Target, an AAA-ATPase-like domain-containing protein from Thermotogae: MKKLPIGVQDYKEIIEENYIYVDKTKYIFNLIDSGKFYFLSRPRRFGKSLTVSTLYYLFKGEKELFKGTYIYDKWEFKEYPVIKLDMSDNTLTTYDEFIDSLDERIGELYREYDISPIKNNLPTKFGHLITELSKKYKEKTVILIDEYESPILEHINNKEKAEEFRAFLREFYKKVKTKDEYIKKENNKCNTV

Starting binder, a 121-residue nanobody: QVQLVESGGGSVQAGGSLRLSCAASGVISGINIMGWFRQAPGKQREFVAAILLETGRTYYADSVKGRFTITRDNAKNTMYLQMDSLKPEDTAVYYCNAISLFGESDDGFYWGQGTQVTVSS

Co-folded model of the target and the binder:
Amino acid sequence: MKKLPIGVQDYKEIIEENYIYVDKTKYIFNLIDSGKFYFLSRPRRFGKSLTVSTLYYLFKGEKELFKGTYIYDKWEFKEYPVIKLDMSDNTLTTYDEFIDSLDERIGELYREYDISPIKNNLPTKFGHLITELSKKYKEKTVILIDEYESPILEHINNKEKAEEFRAFLREFYKKVKTKDEYIKKENNKCNTV
Amino acid sequence: QVQLVESGGGSVQAGGSLRLSCAASGVISGINIMGWFRQAPGKQREFVAAILLETGRTYYADSVKGRFTITRDNAKNTMYLQMDSLKPEDTAVYYCNAISLFGESDDGFYWGQGTQVTVSS
């Protein structure tokens, strides 16, 4: 008997540990096929972190995890370098703590893909990572940003703090536009998430 | 370049209901979040509710959860705040707000002119 996936939000864990999985891959296929946004805030439906996790393994080309699902015969499962960020992990207290946490995550990605890091501000490091991943793997980089609005909304009652986060996020997310040629797109629309 | 116009404010007795509207016009591409703030005399402007335009995900201040409901009409670029079980503490000027996360403008926060809500005991 399959287990209920209570507290489990990783797609690979759900499949490999024999949890119950309600097949959402038709929704996933429509999302990527239509060239819609990859800046995810969780949709109203449950399992929103699962959606980002599912996209991650799909773009990593882990086809065997999708055997028996809708998307298995609909997608090529080509492998891409993937930058996956969860902007909610570090929303608790200060701007400096948020910056430090995001910098640690970017550093993890440099190490994961064996890219030589640079010393610079976070937006520049993000742009460098996008470019170098694309060059190293000879593929467009996939960007998955979960909870992209959270740093602003968590501070919404403090206008000065909310604007500080917004100013940073604008420059950080702007790299998606300025590194456009290195990012995977569908139908000539930006597919950054 | 975004214009926000609130309507639906007024006076009501405690326990009553009001529905606020916020119509958005102008260059609305790049707006990611719409919401409501309120300001009582002598107090700071405080968050009430927000809706993420891409997904419809909603957020509420603890003081209004279960009483207020934010919605939007995708076709009309209009956001609504249904306010039920109103209390005298809800008396304030209510401001529609829009936030741009990806715009090129330095000023990513847009405000309406405000609409007065008065709840009498």

The site on the target is a helical surface running from Glu149 to Tyr173, together with loop residues that include Phe39, Ser41 to Pro43, Glu147, Tyr148 and Ile156. The binder meets it mainly through CDR2 and CDR3. Residues are numbered sequentially along each chain, without an antibody numbering scheme. All structures and outcomes here are computed predictions, not measurements.

Q: Is the I51L variant predicted to bind the target more tightly than the starting design?

A: No, predicted binding is essentially unchanged. Neither isoleucine nor leucine at this CDR2 position touches the target consistently, so the swap probably has little to act on. The starting design stays.

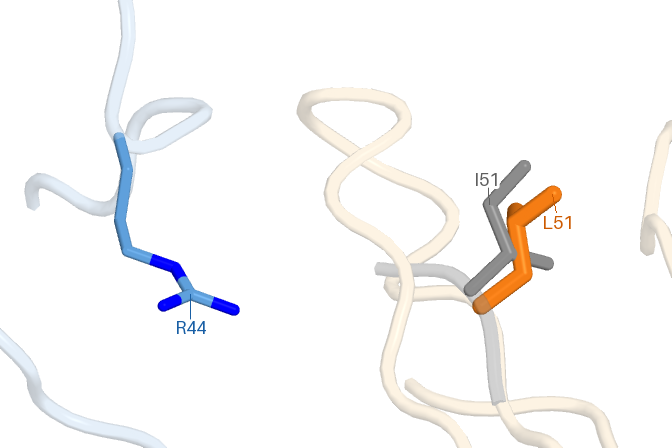
I51L near the target's Arg44, with the old side chain gray, the new one orange and target residues blue. Here and below, any dashes link polar atoms that lie close in one sampled model; a bond that most other predictions lack is treated as absent in the text.

Q: In the model, do L52I and F109W together tighten or loosen the complex?

A: They tighten it greatly, and both are carried forward. In CDR2, Ile52 keeps leucine's contact with the target's Glu149 and adds Tyr148. In CDR3, Phe109 lay against the target's Ala162, Glu163 and Arg166. Trp109 leaves Arg166, reaches Ile156 and Lys159, and hydrogen-bonds to Glu163. Tryptophan's larger ring and NH donor plausibly suit this patch, though the credit belongs to the pair.

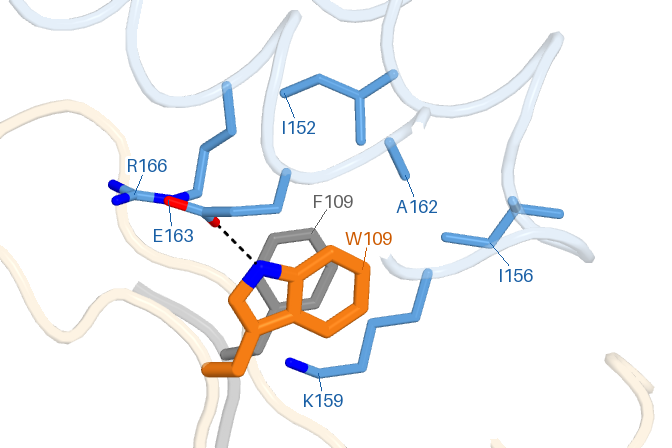
F109W among the target's Ile156, Lys159, Ala162, Glu163 and Arg166.

Q: Is a variant with E54V and W109Y worth synthesizing if my goal is tighter binding?

A: No, it is predicted to bind far worse than the best design so far. Val54 in CDR2 cannot make glutamate's hydrogen bond to the target's Tyr148 and touches Thr192 instead. Tyr109 meets only the target's Glu163 and Arg166, losing tryptophan's broad coverage and its hydrogen bond. Either loss could matter.

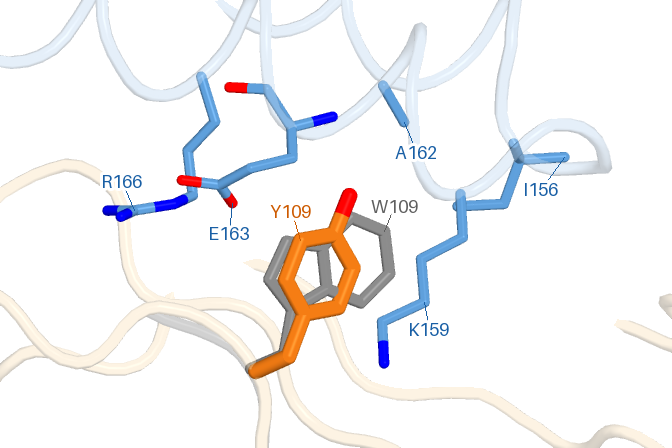
W109Y beside the target's Ile156, Lys159, Ala162, Glu163 and Arg166.

Q: Does I52R undermine what the best design so far does well?

A: No, it keeps pace in the prediction, but it is not adopted. Where isoleucine rested against the target's Tyr148 and Glu149, arginine forms salt bridges to Glu147 and Glu149 and a hydrogen bond to Ser150. The binder's Arg57 and Tyr59 lose their bonds to Glu149, however, so the new charge may largely replace existing interactions.

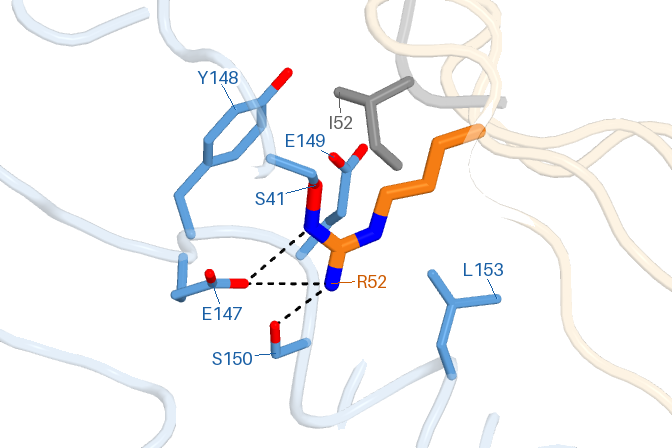
I52R with the target's Glu147, Tyr148, Glu149, Ser150 and Leu153.

Q: Is the variant with E54A and T55S expected to bind more tightly than the best design so far?

A: No, expected binding is about the same, and the pair is set aside. In CDR2, Ser55 adds a hydrogen bond to the target's Ser41, which threonine only touched. Ala54 gives up the hydrogen bond to the target's Tyr148 and merely grazes it. A gain and a loss may be cancelling.

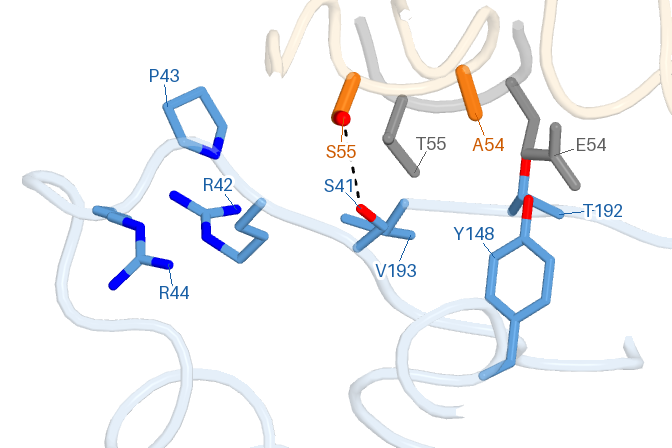
E54A and T55S near the target's Ser41, Arg42 and Tyr148.

Q: Do R57F and L101F tighten or loosen the modelled complex?

A: They loosen it. Phe57 in CDR2 removes a like-charge approach to the target's Arg42, but also the salt bridges to Glu147 and Glu149. In CDR3, Leu101 nestled among the target's Tyr148, Ile152, Arg166, Leu169 and Tyr173. Phe101 loses the last three and picks up Glu149. The flat ring may fit this hollow poorly, but the lost charge could equally be responsible.

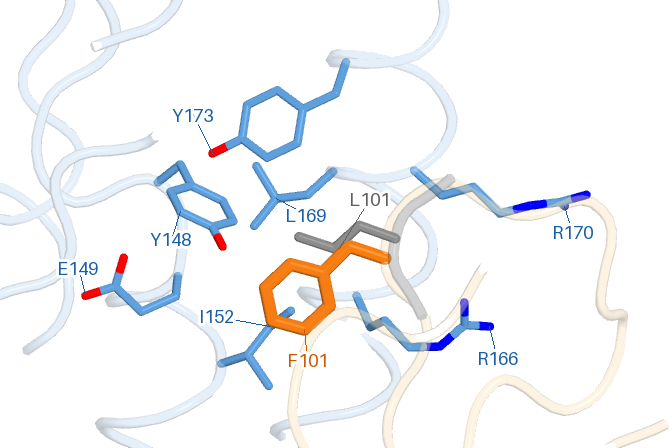
L101F among the target's Tyr148, Glu149, Ile152, Arg166, Leu169 and Tyr173.

Q: Is T55S on its own worth synthesizing for tighter binding?

A: Yes, likely so: it is predicted to bind better and becomes the best design so far. Serine keeps threonine's contact with the target's Ser41 and adds a hydrogen bond, perhaps because its hydroxyl turns more freely without the methyl group. The binder's Ile52 also reaches the target's Leu153. The comparison suggests that E54A cancelled this benefit earlier.

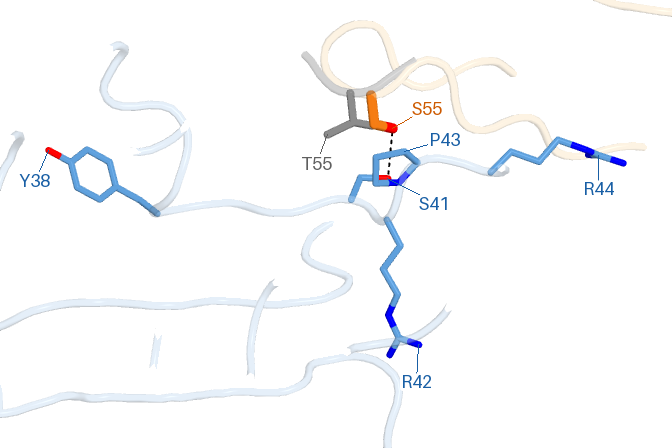
T55S beside the target's Ser41, Arg42 and Pro43.

Q: Do F102R and W109R undermine the best design so far?

A: Yes, predicted binding is much weaker. Phe102 in CDR3 sat among the target's aromatic Phe39, Tyr148 and Tyr173, and arginine retains only Phe39. Arg109 forms a salt bridge with the target's Glu163, but abandons Ile156, Lys159 and Ala162 and brings positive charge close to Arg166. One new ion pair seems a poor exchange for two well-seated rings.

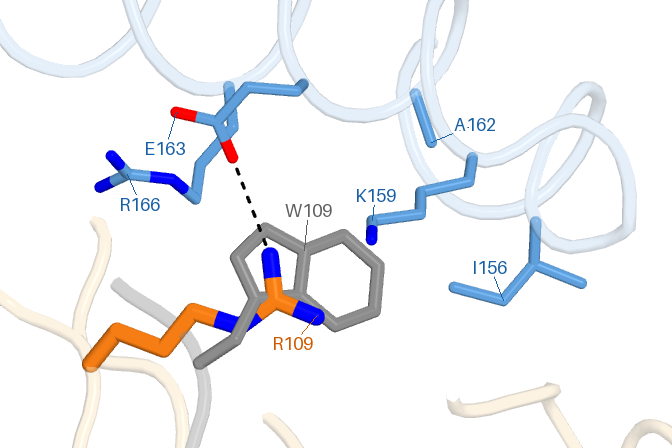
W109R near the target's Ile156, Lys159, Ala162, Glu163 and Arg166.

Q: Is the S105A variant predicted to bind more tightly than the best design so far?

A: No, there is essentially no predicted difference, and serine stays. This CDR3 position hydrogen-bonds to the target's Arg170 through its backbone. Alanine does the same, so the hydroxyl appears dispensable.

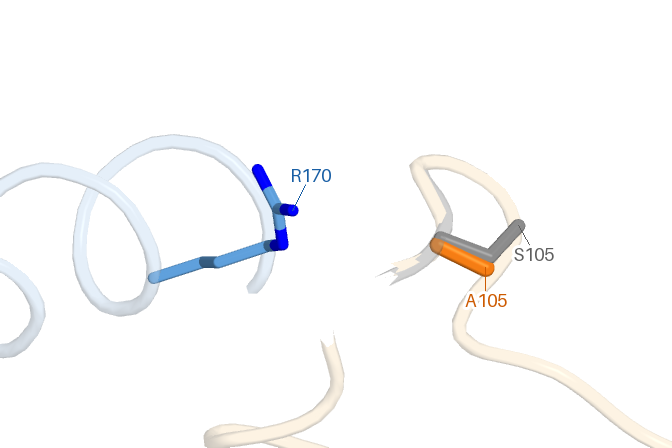
S105A next to the target's Arg170.

Q: In the model, does G103P tighten or loosen the complex?

A: It loosens it. Gly103 in CDR3 makes a backbone hydrogen bond to the target's Arg170, whereas proline only leans against that residue. The binder's Leu101 also loses the target's Leu169. Proline restricts the backbone and has no amide hydrogen, so it probably disturbs the loop's fit.

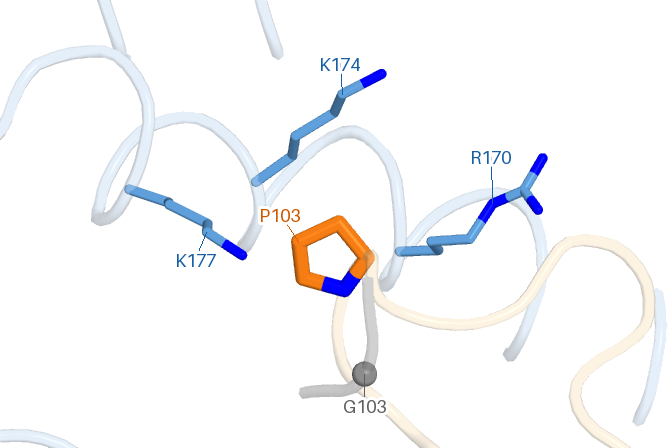
G103P near the target's Arg170, Lys174 and Lys177, with the old binder superimposed on the new pose.

Q: Would F102Y be worth synthesizing to improve binding?

A: No, the prediction is that it binds worse. Tyrosine keeps phenylalanine's contacts with the target's Phe39 and Tyr173 but not Tyr148, and the binder's Leu101 slips off the target's Leu169. The added hydroxyl gains no hydrogen bond to the target and may be unwelcome in this largely nonpolar cluster.

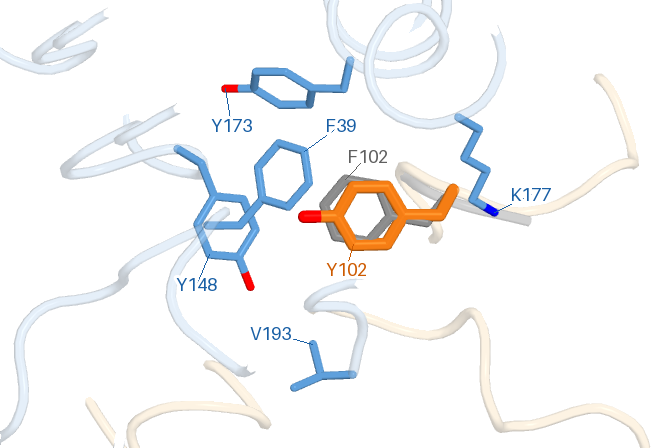
F102Y among the target's Phe39, Tyr148 and Tyr173.

Q: Do S55D and I99L undermine what the best design so far does well?

A: Yes, they weaken predicted binding sharply. Asp55 trades serine's hydrogen bond to the target's Ser41 for one to the backbone of Arg42. Leu99 in CDR3 touches the target's Arg166, as isoleucine did. Elsewhere, the binder's Leu101 loses the target's Leu169 and Tyr173, and the binder's Asp106 loses its salt bridge to Arg170. CDR3 seems to sit less well, but the contacts do not reveal which change is responsible.

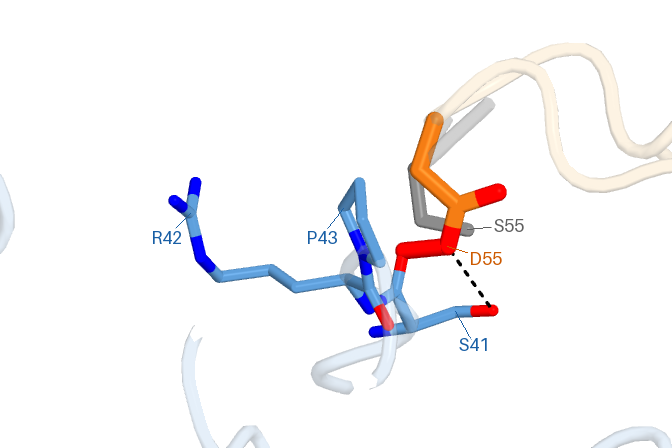
S55D beside the target's Ser41, Arg42 and Pro43.

Q: Is the G108A variant expected to bind more tightly than the best design so far?

A: No, it is expected to bind about equally and is not adopted here. Glycine at this CDR3 position hardly reaches the target's Arg166, while alanine's methyl group rests against it. Several backbone hydrogen bonds appear, but the binder's Ile52, Ile99 and Leu101 each lose a contact, which may even things out.

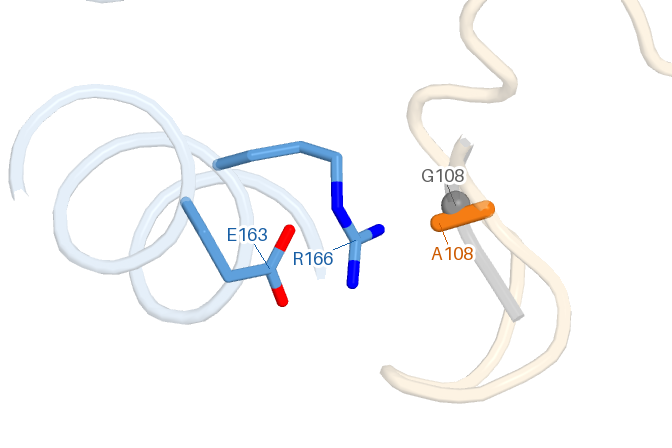
G108A near the target's Glu163 and Arg166.

Q: Do Y59Q and G108A together tighten or loosen the modelled complex?

A: They tighten it, and both are carried forward. Gln59 in CDR2 gives up tyrosine's hydrogen bond to the target's Glu149, keeps Leu153 and adds Ile156. Ala108 again meets the target's Arg166, and the binder's Ala50 now touches Ile156. Since G108A alone made little difference, the gain points to Y59Q, at least alongside Ala108. The slimmer side chain may let CDR2 settle against the target's nonpolar residues.

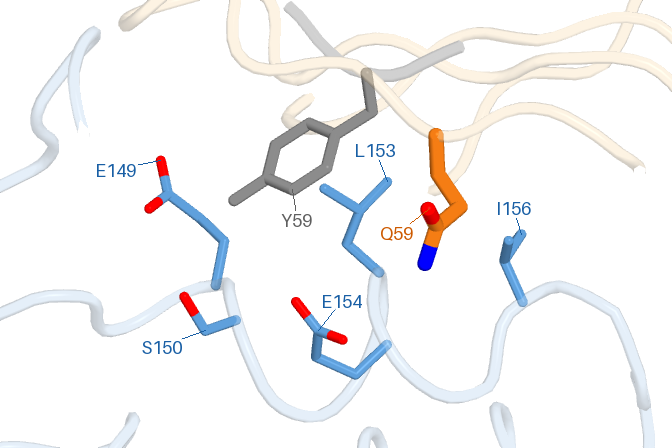
Y59Q with the target's Glu149, Leu153 and Ile156.

Q: If I want tighter binding, is a variant with T58F and S100T worth synthesizing?

A: Probably not; predicted binding looks unchanged, and neither change is kept. Thr58 in CDR2 only brushed the target's Leu153, while Phe58 makes a backbone hydrogen bond to Arg44. Thr100 in CDR3 loses serine's backbone hydrogen bond to the target's Arg166. The two effects may offset each other.

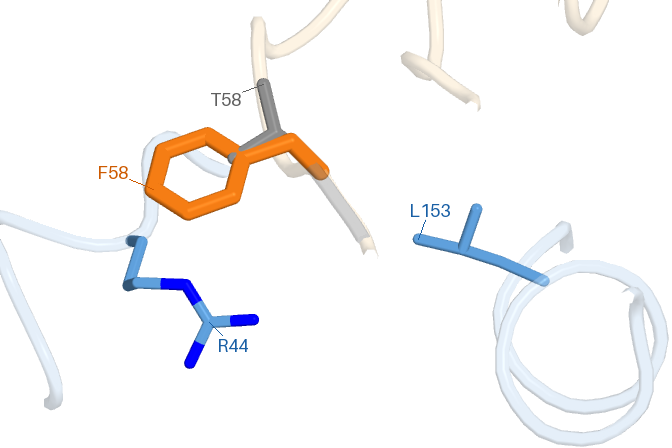
T58F near the target's Arg44 and Leu153.

Q: Do I99D and F102V undermine the best design so far?

A: Yes, the modelled complex is far weaker. Ile99 made only glancing contacts, and aspartate gains a salt bridge to the target's Arg166. Val102 still touches the target's Phe39 and Tyr173 and adds Tyr148, but the backbone hydrogen bonds from binder positions 101 to 103 to the target's Arg166 and Arg170 are disrupted, while others form nearby. The smaller side chain or the new charge may be reseating CDR3.

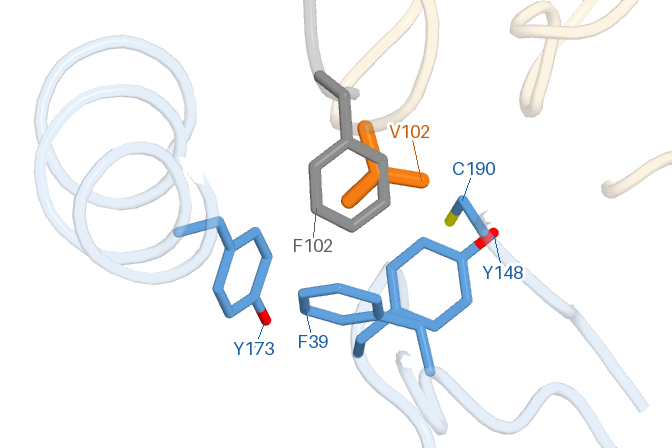
F102V with the target's Phe39, Tyr148 and Tyr173, the old binder superimposed on the new pose.

The best design overall carries L52I, T55S, Y59Q, G108A and F109W. It is predicted to bind far better than the starting design, with a confidently modelled interface.

Final sequence: QVQLVESGGGSVQAGGSLRLSCAASGVISGINIMGWFRQAPGKQREFVAAIILESGRTQYADSVKGRFTITRDNAKNTMYLQMDSLKPEDTAVYYCNAISLFGESDDAWYWGQGTQVTVSS

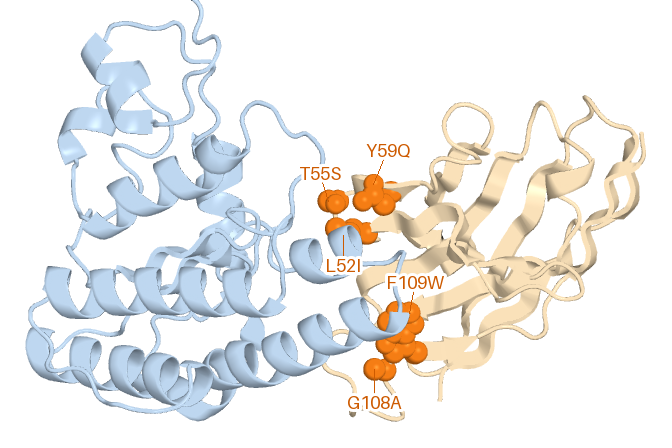
The whole final complex, with the target pale blue, the binder pale orange and side chains that differ from the start as orange spheres.

Against this target, the predictions favor a CDR3 anchored by large nonpolar side chains. The binder's Leu101 fills the hollow by the target's Ile152, Leu169 and Tyr173, and Phe102 sits against Phe39 and Tyr173. The binder's Trp109 spans the target's Ile156, Lys159 and Ala162 while hydrogen-bonding to Glu163. Glycine at binder position 103 appears to help the backbone engage the target's Arg166 and Arg170.

In CDR2, they favor Ser55 for its hydrogen bond to the target's Ser41, Glu54 for Tyr148, and Arg57 for Glu147 and Glu154. The binder's Ile52 and Gln59 cover the target's Leu153, with Gln59 also reaching Ile156.

They argue against proline at binder position 103 and tyrosine at 102. Replacing Leu101, Phe102 or Trp109 as part of a pair of changes also lowers predicted binding every time. New salt bridges are no shortcut, since no variant that introduces a charged side chain is predicted to improve on the best design so far.